# Shaping a minibinder against an acyl-CoA thioesterase

Our target was an acyl-CoA thioesterase from Spirochaetales, possibly a single domain of the full protein. The site took in a helical surface, neighbouring strands and the loops around them.

Here is the target sequence: MDNYNLVRPEHLNHHGTLFGGQLLSWVDECAWMAATRDFPKYSFVTRAMDKIEFKHAVQNGSILKFHSKKFRVGSSSVTYLVEVYEDNRSLNKEILAFSTTVTFVSVDVDGSKIAIEF

And here is the 72-residue minibinder we began with: GPDLPPDFDAAFEFMFFRFLRFLAAAGRSEETIRRAYRKYGRNLNKGFGYNFPFDDAFFERVLRRARESLAS

This is the structural model for those sequences.
Amino acid sequence: MDNYNLVRPEHLNHHGTLFGGQLLSWVDECAWMAATRDFPKYSFVTRAMDKIEFKHAVQNGSILKFHSKKFRVGSSSVTYLVEVYEDNRSLNKEILAFSTTVTFVSVDVDGSKIAIEF
Amino acid sequence: GPDLPPDFDAAFEFMFFRFLRFLAAAGRSEETIRRAYRKYGRNLNKGFGYNFPFDDAFFERVLRRARESLAS
Repeated sequence: MDNYNLVRPEHLNHHGTLFGGQLLSWVDECAWMAATRDFPKYSFVTRAMDKIEFKHAVQNGSILKFHSKKFRVGSSSVTYLVEVYEDNRSLNKEILAFSTTVTFVSVDVDGSKIAIEF
Repeated sequence: GPDLPPDFDAAFEFMFFRFLRFLAAAGRSEETIRRAYRKYGRNLNKGFGYNFPFDDAFFERVLRRARESLAS
């Protein structure tokens, strides 16, 4: 599943590059949408991000592509790989800027973990 | 694990908004939602290797936003 965001001035730290926390917020949201579409009967909460790799700082005005794919399915959890590409207009290509795995847990209406049935 | 950015706690606000909104939409009492919030906060800190002080002020602010989003 692909999602896109535009880096705007309000997303920048004092060095003029994208805040890492903003990037991770978008990553979590994109992965959550992918999980919700793949498992529409379940409600998910974020448990962890692992294998976080910041490859390049992201500049103001960059178009980011968030590529999310199912990486692992557990008994009550699902893990998505998210790769973030920066559109490099000078090179006319997408450059991998960030990657992580995002793990979600399925929960009931009391916030308790529940099993995912296949 | 890898170093988290200094502003990583901003991502927690959206994660909690989504979770608290889910419980509020299900009609759970504030007491039940607060209990689930504390457990989820401990789990998030453990899962991310972070030490965010998920306090009552943060809970009340995020729950208020969640309830307002359901009222419209």

Every structure and outcome here was computed from a model's view of the interface, and none was measured. A script chose the replacements, and each variant was compared with its parent, the best design up to that point.

The binder's first helix ran from target Phe19 and Leu24, past Asp28, to the loop holding Val109 and Asp110. Its second helix met the target strand running from Val45 to Met49.

## The connecting loop and the first helix

We began with leucine 4 to methionine, arginine 28 to tyrosine and threonine 32 to serine. Binder Arg28 lay against target Val109 and formed a salt bridge with Asp110, while the other two grazed target Ile52 and Asp110, respectively. The predicted effect was strongly negative, and the model could not place the binder reliably. Losing the salt bridge may have mattered, though it was not tested alone.

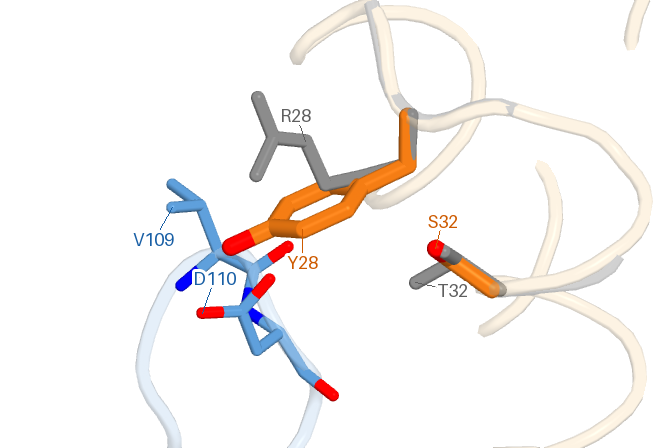
Arginine 28 to tyrosine and threonine 32 to serine, overlaid on the parent's pose by target Val109 and Asp110, with old side chains gray, new ones orange and target residues blue. Here and below, any dashes link polar atoms that lie close in one sampled model; a bond that most other predictions lack is treated as absent in the text.

Next came alanine 11 to leucine, where the first helix rested on target Ser25. This variant was predicted to bind more tightly and became the parent. The leucine reached target Leu24, Asp28 and Met49, probably filling a partly hydrophobic space that a methyl group could not. Binder Asn43 also gained a backbone hydrogen bond to target Arg47, while Pro2 and Pro5 lost contacts.

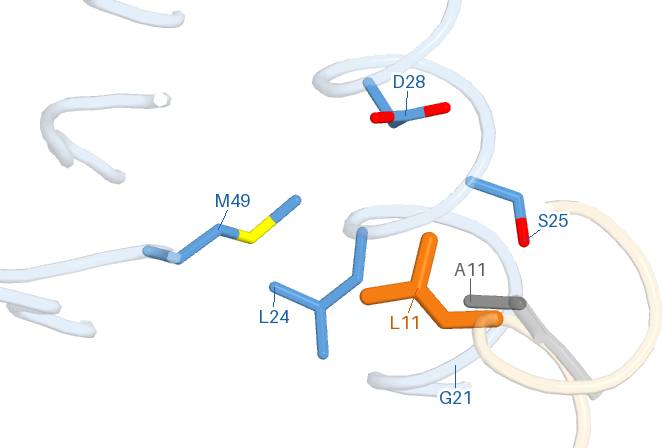
Alanine 11 to leucine, among target Leu24, Ser25, Asp28 and Met49.

Then we had proline 6 to alanine, alanine 10 to phenylalanine and asparagine 43 to serine. The old residues touched target Phe54, Gly21 and Arg47, respectively. The result was a better predicted binder, and all three replacements were carried forward. Binder Phe10 spread across target Phe19, Gly21 and Gln22, while the other two made only light contact. The ring plausibly helped by covering the flat surface a glycine leaves, but we cannot divide the credit.

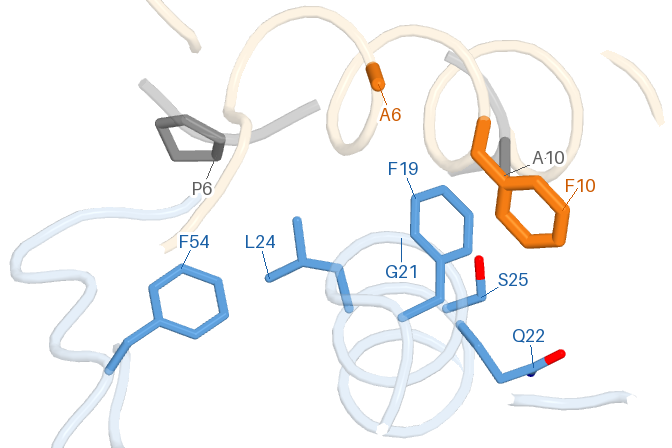
Alanine 10 to phenylalanine and proline 6 to alanine, near target Phe19, Gly21, Gln22 and Phe54.

What about alanine 25 to arginine, at a first-helix position with no lasting target contact? Predicted binding was essentially unchanged, so the parent stayed. The arginine found no steady partner either, presumably remaining in solvent.

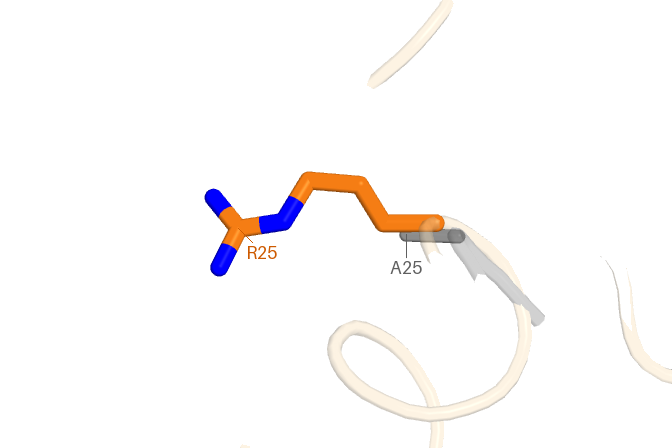
Alanine 25 to arginine, with no target residue close enough to show.

## Aromatic contacts and the second helix

Another variant combined phenylalanine 10 to tyrosine, phenylalanine 14 to alanine and phenylalanine 19 to tyrosine. The first ring covered the patch around target Gly21, the second lay on Ser25 and Asp28, and the third on Val45 and Gly111. By the model, this variant was far less likely to bind. Binder Tyr10 added a hydrogen bond to target Gln22, but Ala14 hardly reached Ser25 and Tyr19 lost Gly111. Lost packing may have outweighed the new bond.

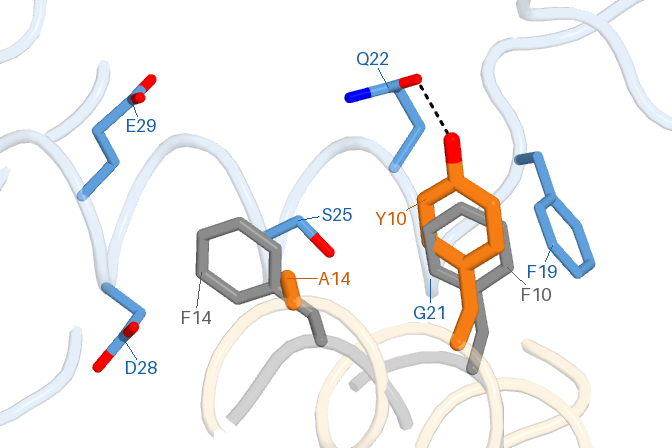
Phenylalanine 10 to tyrosine and phenylalanine 14 to alanine, by target Gln22, Ser25 and Asp28.

Phenylalanine 14 to alanine returned with aspartate 9 to serine and alanine 36 to leucine. Binder Asp9 had no steady partner, and Ala36, on the second helix, brushed target Asp110. The variant was predicted to bind much more weakly. The ring's packing was lost again, and binder Leu36 now lay against target Asp110. Either change could have been costly.

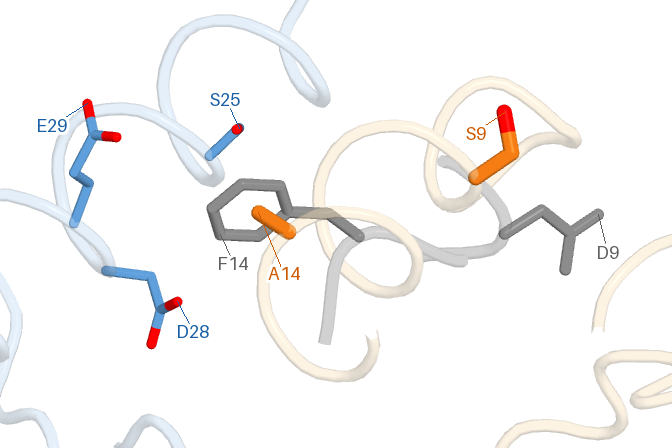
Phenylalanine 14 to alanine and aspartate 9 to serine, with target Ser25, Asp28 and Glu29.

Now consider aspartate 9 to serine with glycine 41 to serine and lysine 46 to glutamate. The first two positions made no regular contact, while binder Lys46 sat near the like charge of target Arg47. The predicted effect was negative. Glutamate removed that charge pairing but scarcely met the arginine, and neither serine engaged the target. The contacts did not explain the decline.

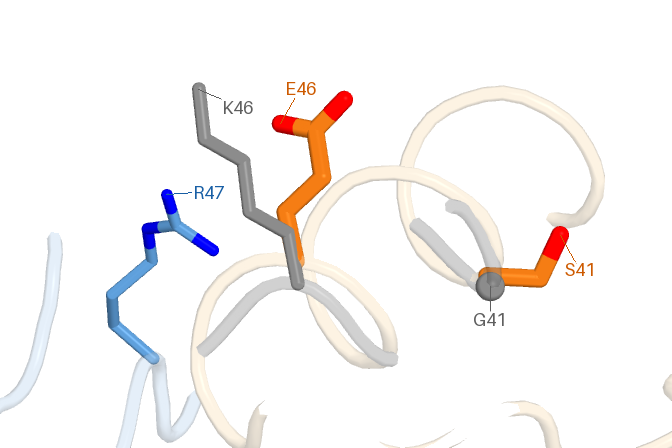
Lysine 46 to glutamate and glycine 41 to serine, near target Arg47.

## The centre of the site and the target strand

Here the replacements were arginine 18 to phenylalanine, phenylalanine 19 to tryptophan and tyrosine 40 to asparagine. Binder Arg18 formed a salt bridge with target Asp28, lay against Trp32 and hydrogen-bonded to Thr46. Binder Phe19 and Tyr40 both touched target Val45, and the tyrosine also bonded to the backbone of Thr46. This was a far poorer predicted binder, with no dependable pose. Phenylalanine could supply neither of the arginine's polar interactions, one possible cause among several.

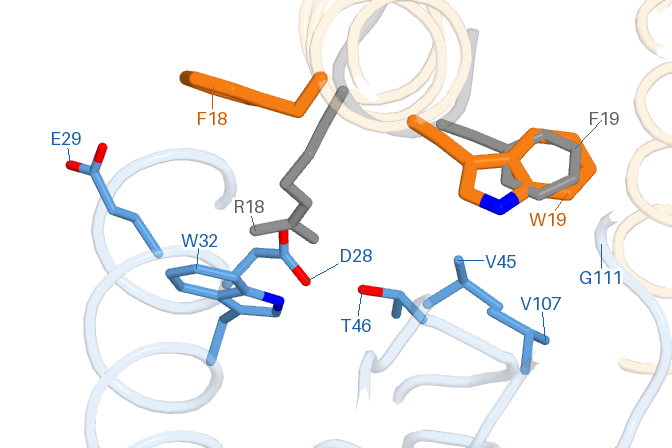
Arginine 18 to phenylalanine and phenylalanine 19 to tryptophan, overlaid on the parent's pose by target Asp28, Trp32, Val45 and Thr46.

We then saw methionine 15 to arginine, arginine 18 to tryptophan and phenylalanine 48 to valine. Besides the Arg18 network, these involved binder Met15, resting on target Thr46, and Phe48, spanning target Thr46 through Met49. Predicted binding weakened sharply, and the pose was again uncertain. The arginine at position 15 evidently did not compensate, and valine was probably too short to span the strand.

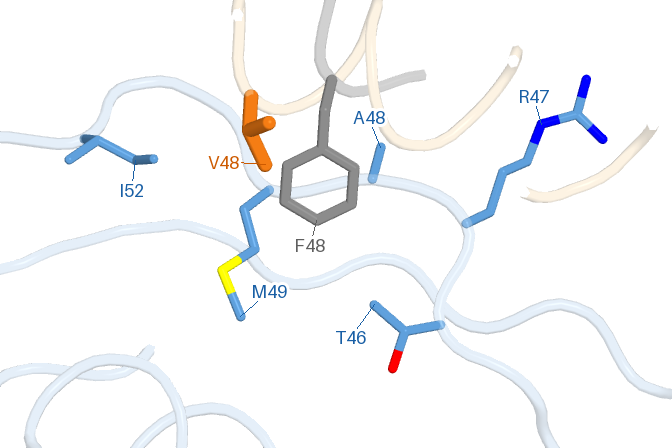
Phenylalanine 48 to valine, beside target Thr46, Arg47, Ala48 and Met49.

## The two ends of the interface

Phenylalanine 8 to isoleucine changed a first-helix residue nestled against target Leu24 and Ile52. The model made this variant less likely to bind. Isoleucine only skimmed Leu24 and missed Ile52, suggesting that this patch needed reach as well as hydrophobicity.

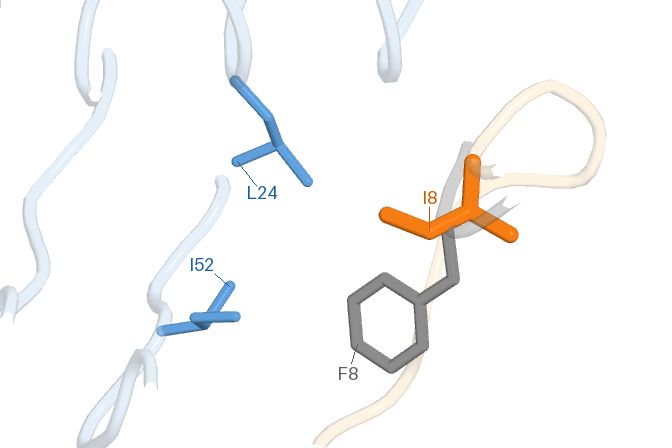
Phenylalanine 8 to isoleucine, by target Leu24 and Ile52.

Alanine 36 to leucine then came alone, at the position brushing target Asp110. Its predicted effect was large and negative. Leucine pressed against the aspartate, while binder Leu23 shifted from target Asp110 to Val109 and binder Phe19 lost target Gly111. Hydrophobic bulk beside a carboxylate probably disturbed the fit. This could also account for the earlier variant containing Leu36, leaving the separate cost of Ala14 unknown.

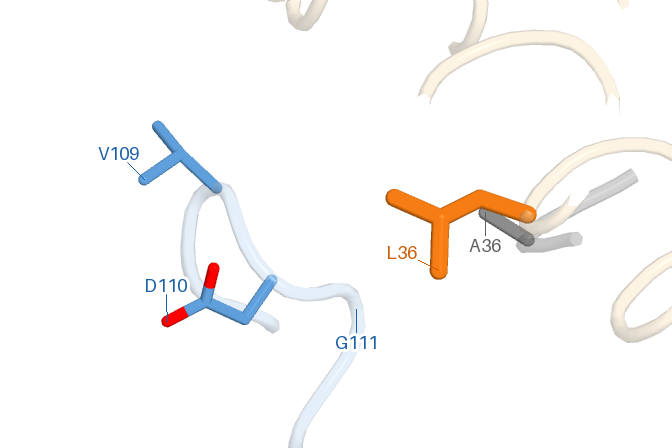
Alanine 36 to leucine, beside target Val109, Asp110 and Gly111.

Leucine 4 to alanine came with phenylalanine 10 to leucine and tyrosine 40 to asparagine. Binder Leu4 grazed target Phe54, Phe10 covered the Gly21 patch, and Tyr40 held the target strand. The variant was predicted to bind far more weakly. Binder Ala4 lost contact, Leu10 missed target Phe19, and Asn40 lacked the hydrogen bond to target Thr46. The shorter side chains probably left too little surface engaged.

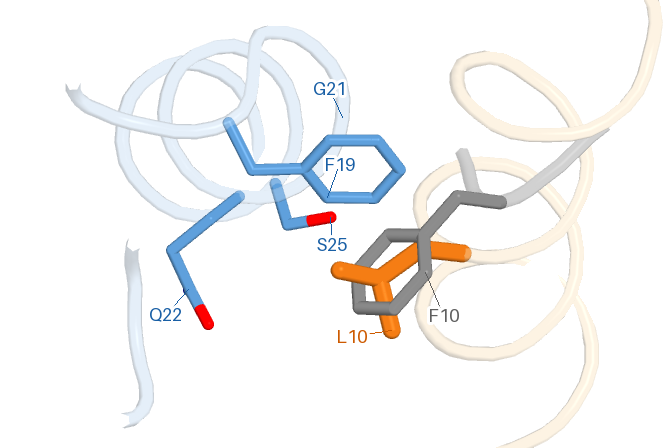
Phenylalanine 10 to leucine, over target Phe19, Gly21 and Gln22.

Aspartate 3 to glutamate added one methylene in the binder's opening loop, where there was no steady target contact. It gave a much poorer predicted binder. Glutamate made no lasting contact either, and the small shifts elsewhere offered no explanation.

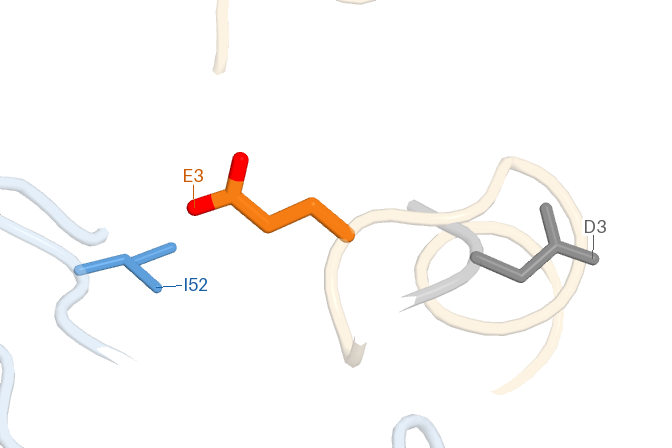
Aspartate 3 to glutamate near target Ile52, with the parent overlaid on the variant's pose.

## Along the first helix

Take aspartate 7 to glutamine, arginine 18 to phenylalanine and leucine 23 to tryptophan. Binder Asp7 hydrogen-bonded to the backbone of target Gly21, Arg18 held its central network, and Leu23 touched target Asp110. Binding became far less likely, by the model. Binder Gln7 lost the hydrogen bond and Phe18 had no steady partner. Binder Trp23 added target Val109, but Phe22 lost target Asp108 and Val109. Missing polar bonds and crowding could both have contributed.

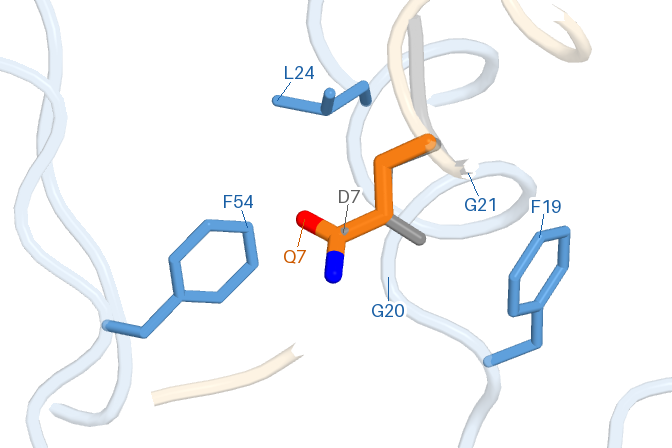
Aspartate 7 to glutamine, by target Phe19, Gly20 and Gly21.

Next were proline 2 to tyrosine, phenylalanine 10 to serine and glycine 47 to glutamine. The proline rested on target Phe54, the ring covered the Gly21 patch, and the second-helix glycine skirted target Arg47 and Ala48. The predicted effect was strongly negative, with no reliable placement. Losing the ring was one plausible cause, and crowding the target strand with glutamine was another.

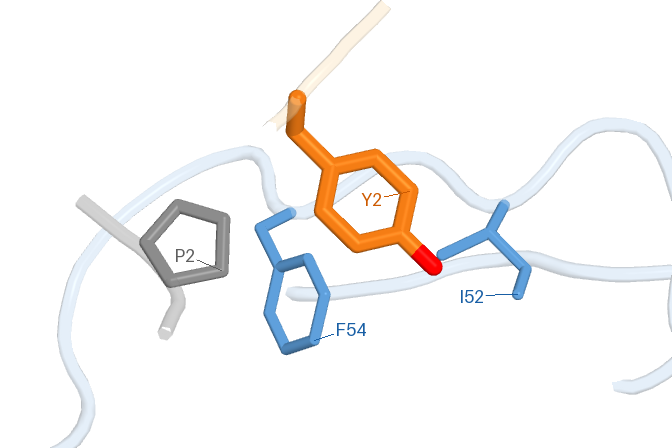
Proline 2 to tyrosine, overlaid on the parent's pose near target Ile52 and Phe54.

Another variant brought proline 5 to arginine, methionine 15 to isoleucine and phenylalanine 16 to leucine. Of these, only binder Met15 had a steady contact, with target Thr46. The variant was predicted to bind more tightly, and all three replacements were kept. Binder Ile15 touched target Asp28 as well as Thr46, while Arg5 and Leu16 stayed clear. Binder Leu4 settled onto target Ile52 and Phe54, so the helix may have seated better, though no replacement was isolated.

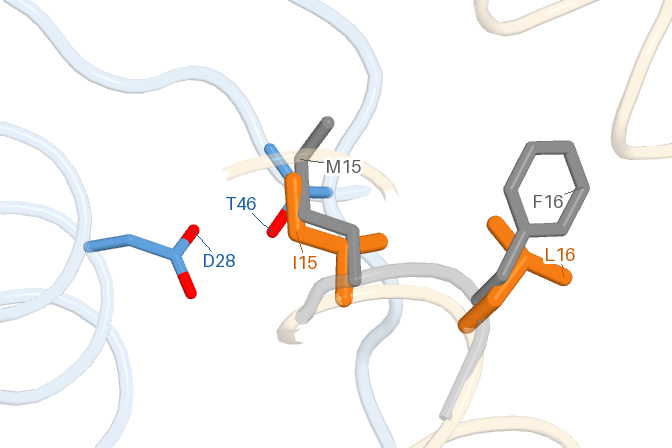
Methionine 15 to isoleucine and phenylalanine 16 to leucine, with target Asp28 and Thr46.

## The whole interface

That variant was the best overall, a far better predicted binder than the start, with a confidently modelled interface. It carried Arg5, Ala6, Phe10, Leu11, Ile15, Leu16 and Ser43.

Its sequence was: GPDLRADFDFLFEFILFRFLRFLAAAGRSEETIRRAYRKYGRSLNKGFGYNFPFDDAFFERVLRRARESLAS

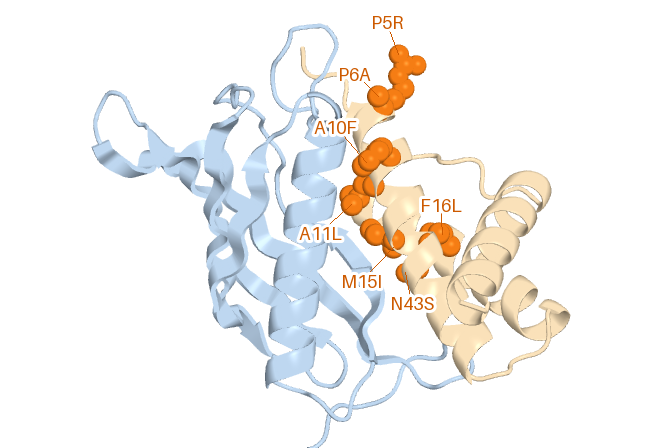
The final complex, with the target pale blue, the binder pale orange and side chains differing from the start as orange spheres.

So what did this target want? The predictions favored hydrophobic side chains with enough reach along the binder's first helix. Single replacements supported leucine at 11, against target Leu24 and Met49, and phenylalanine at 8, against Leu24 and Ile52. Grouped replacements were consistent with phenylalanine at 10 over target Gly21, isoleucine at 15, and rings at 14, 19, 40 and 48.

The favored designs also kept their polar anchors: binder Arg18 to target Asp28 and Thr46, binder Arg28 to target Asp110, and binder Asp7 and Tyr40 to the target backbone. None of these was tested alone.

The predictions argued against shrinking the interface rings, trading those anchors for aromatics, or adding bulk at binder position 36 beside target Asp110. They also favored keeping aspartate at binder position 3, for reasons the contacts never revealed.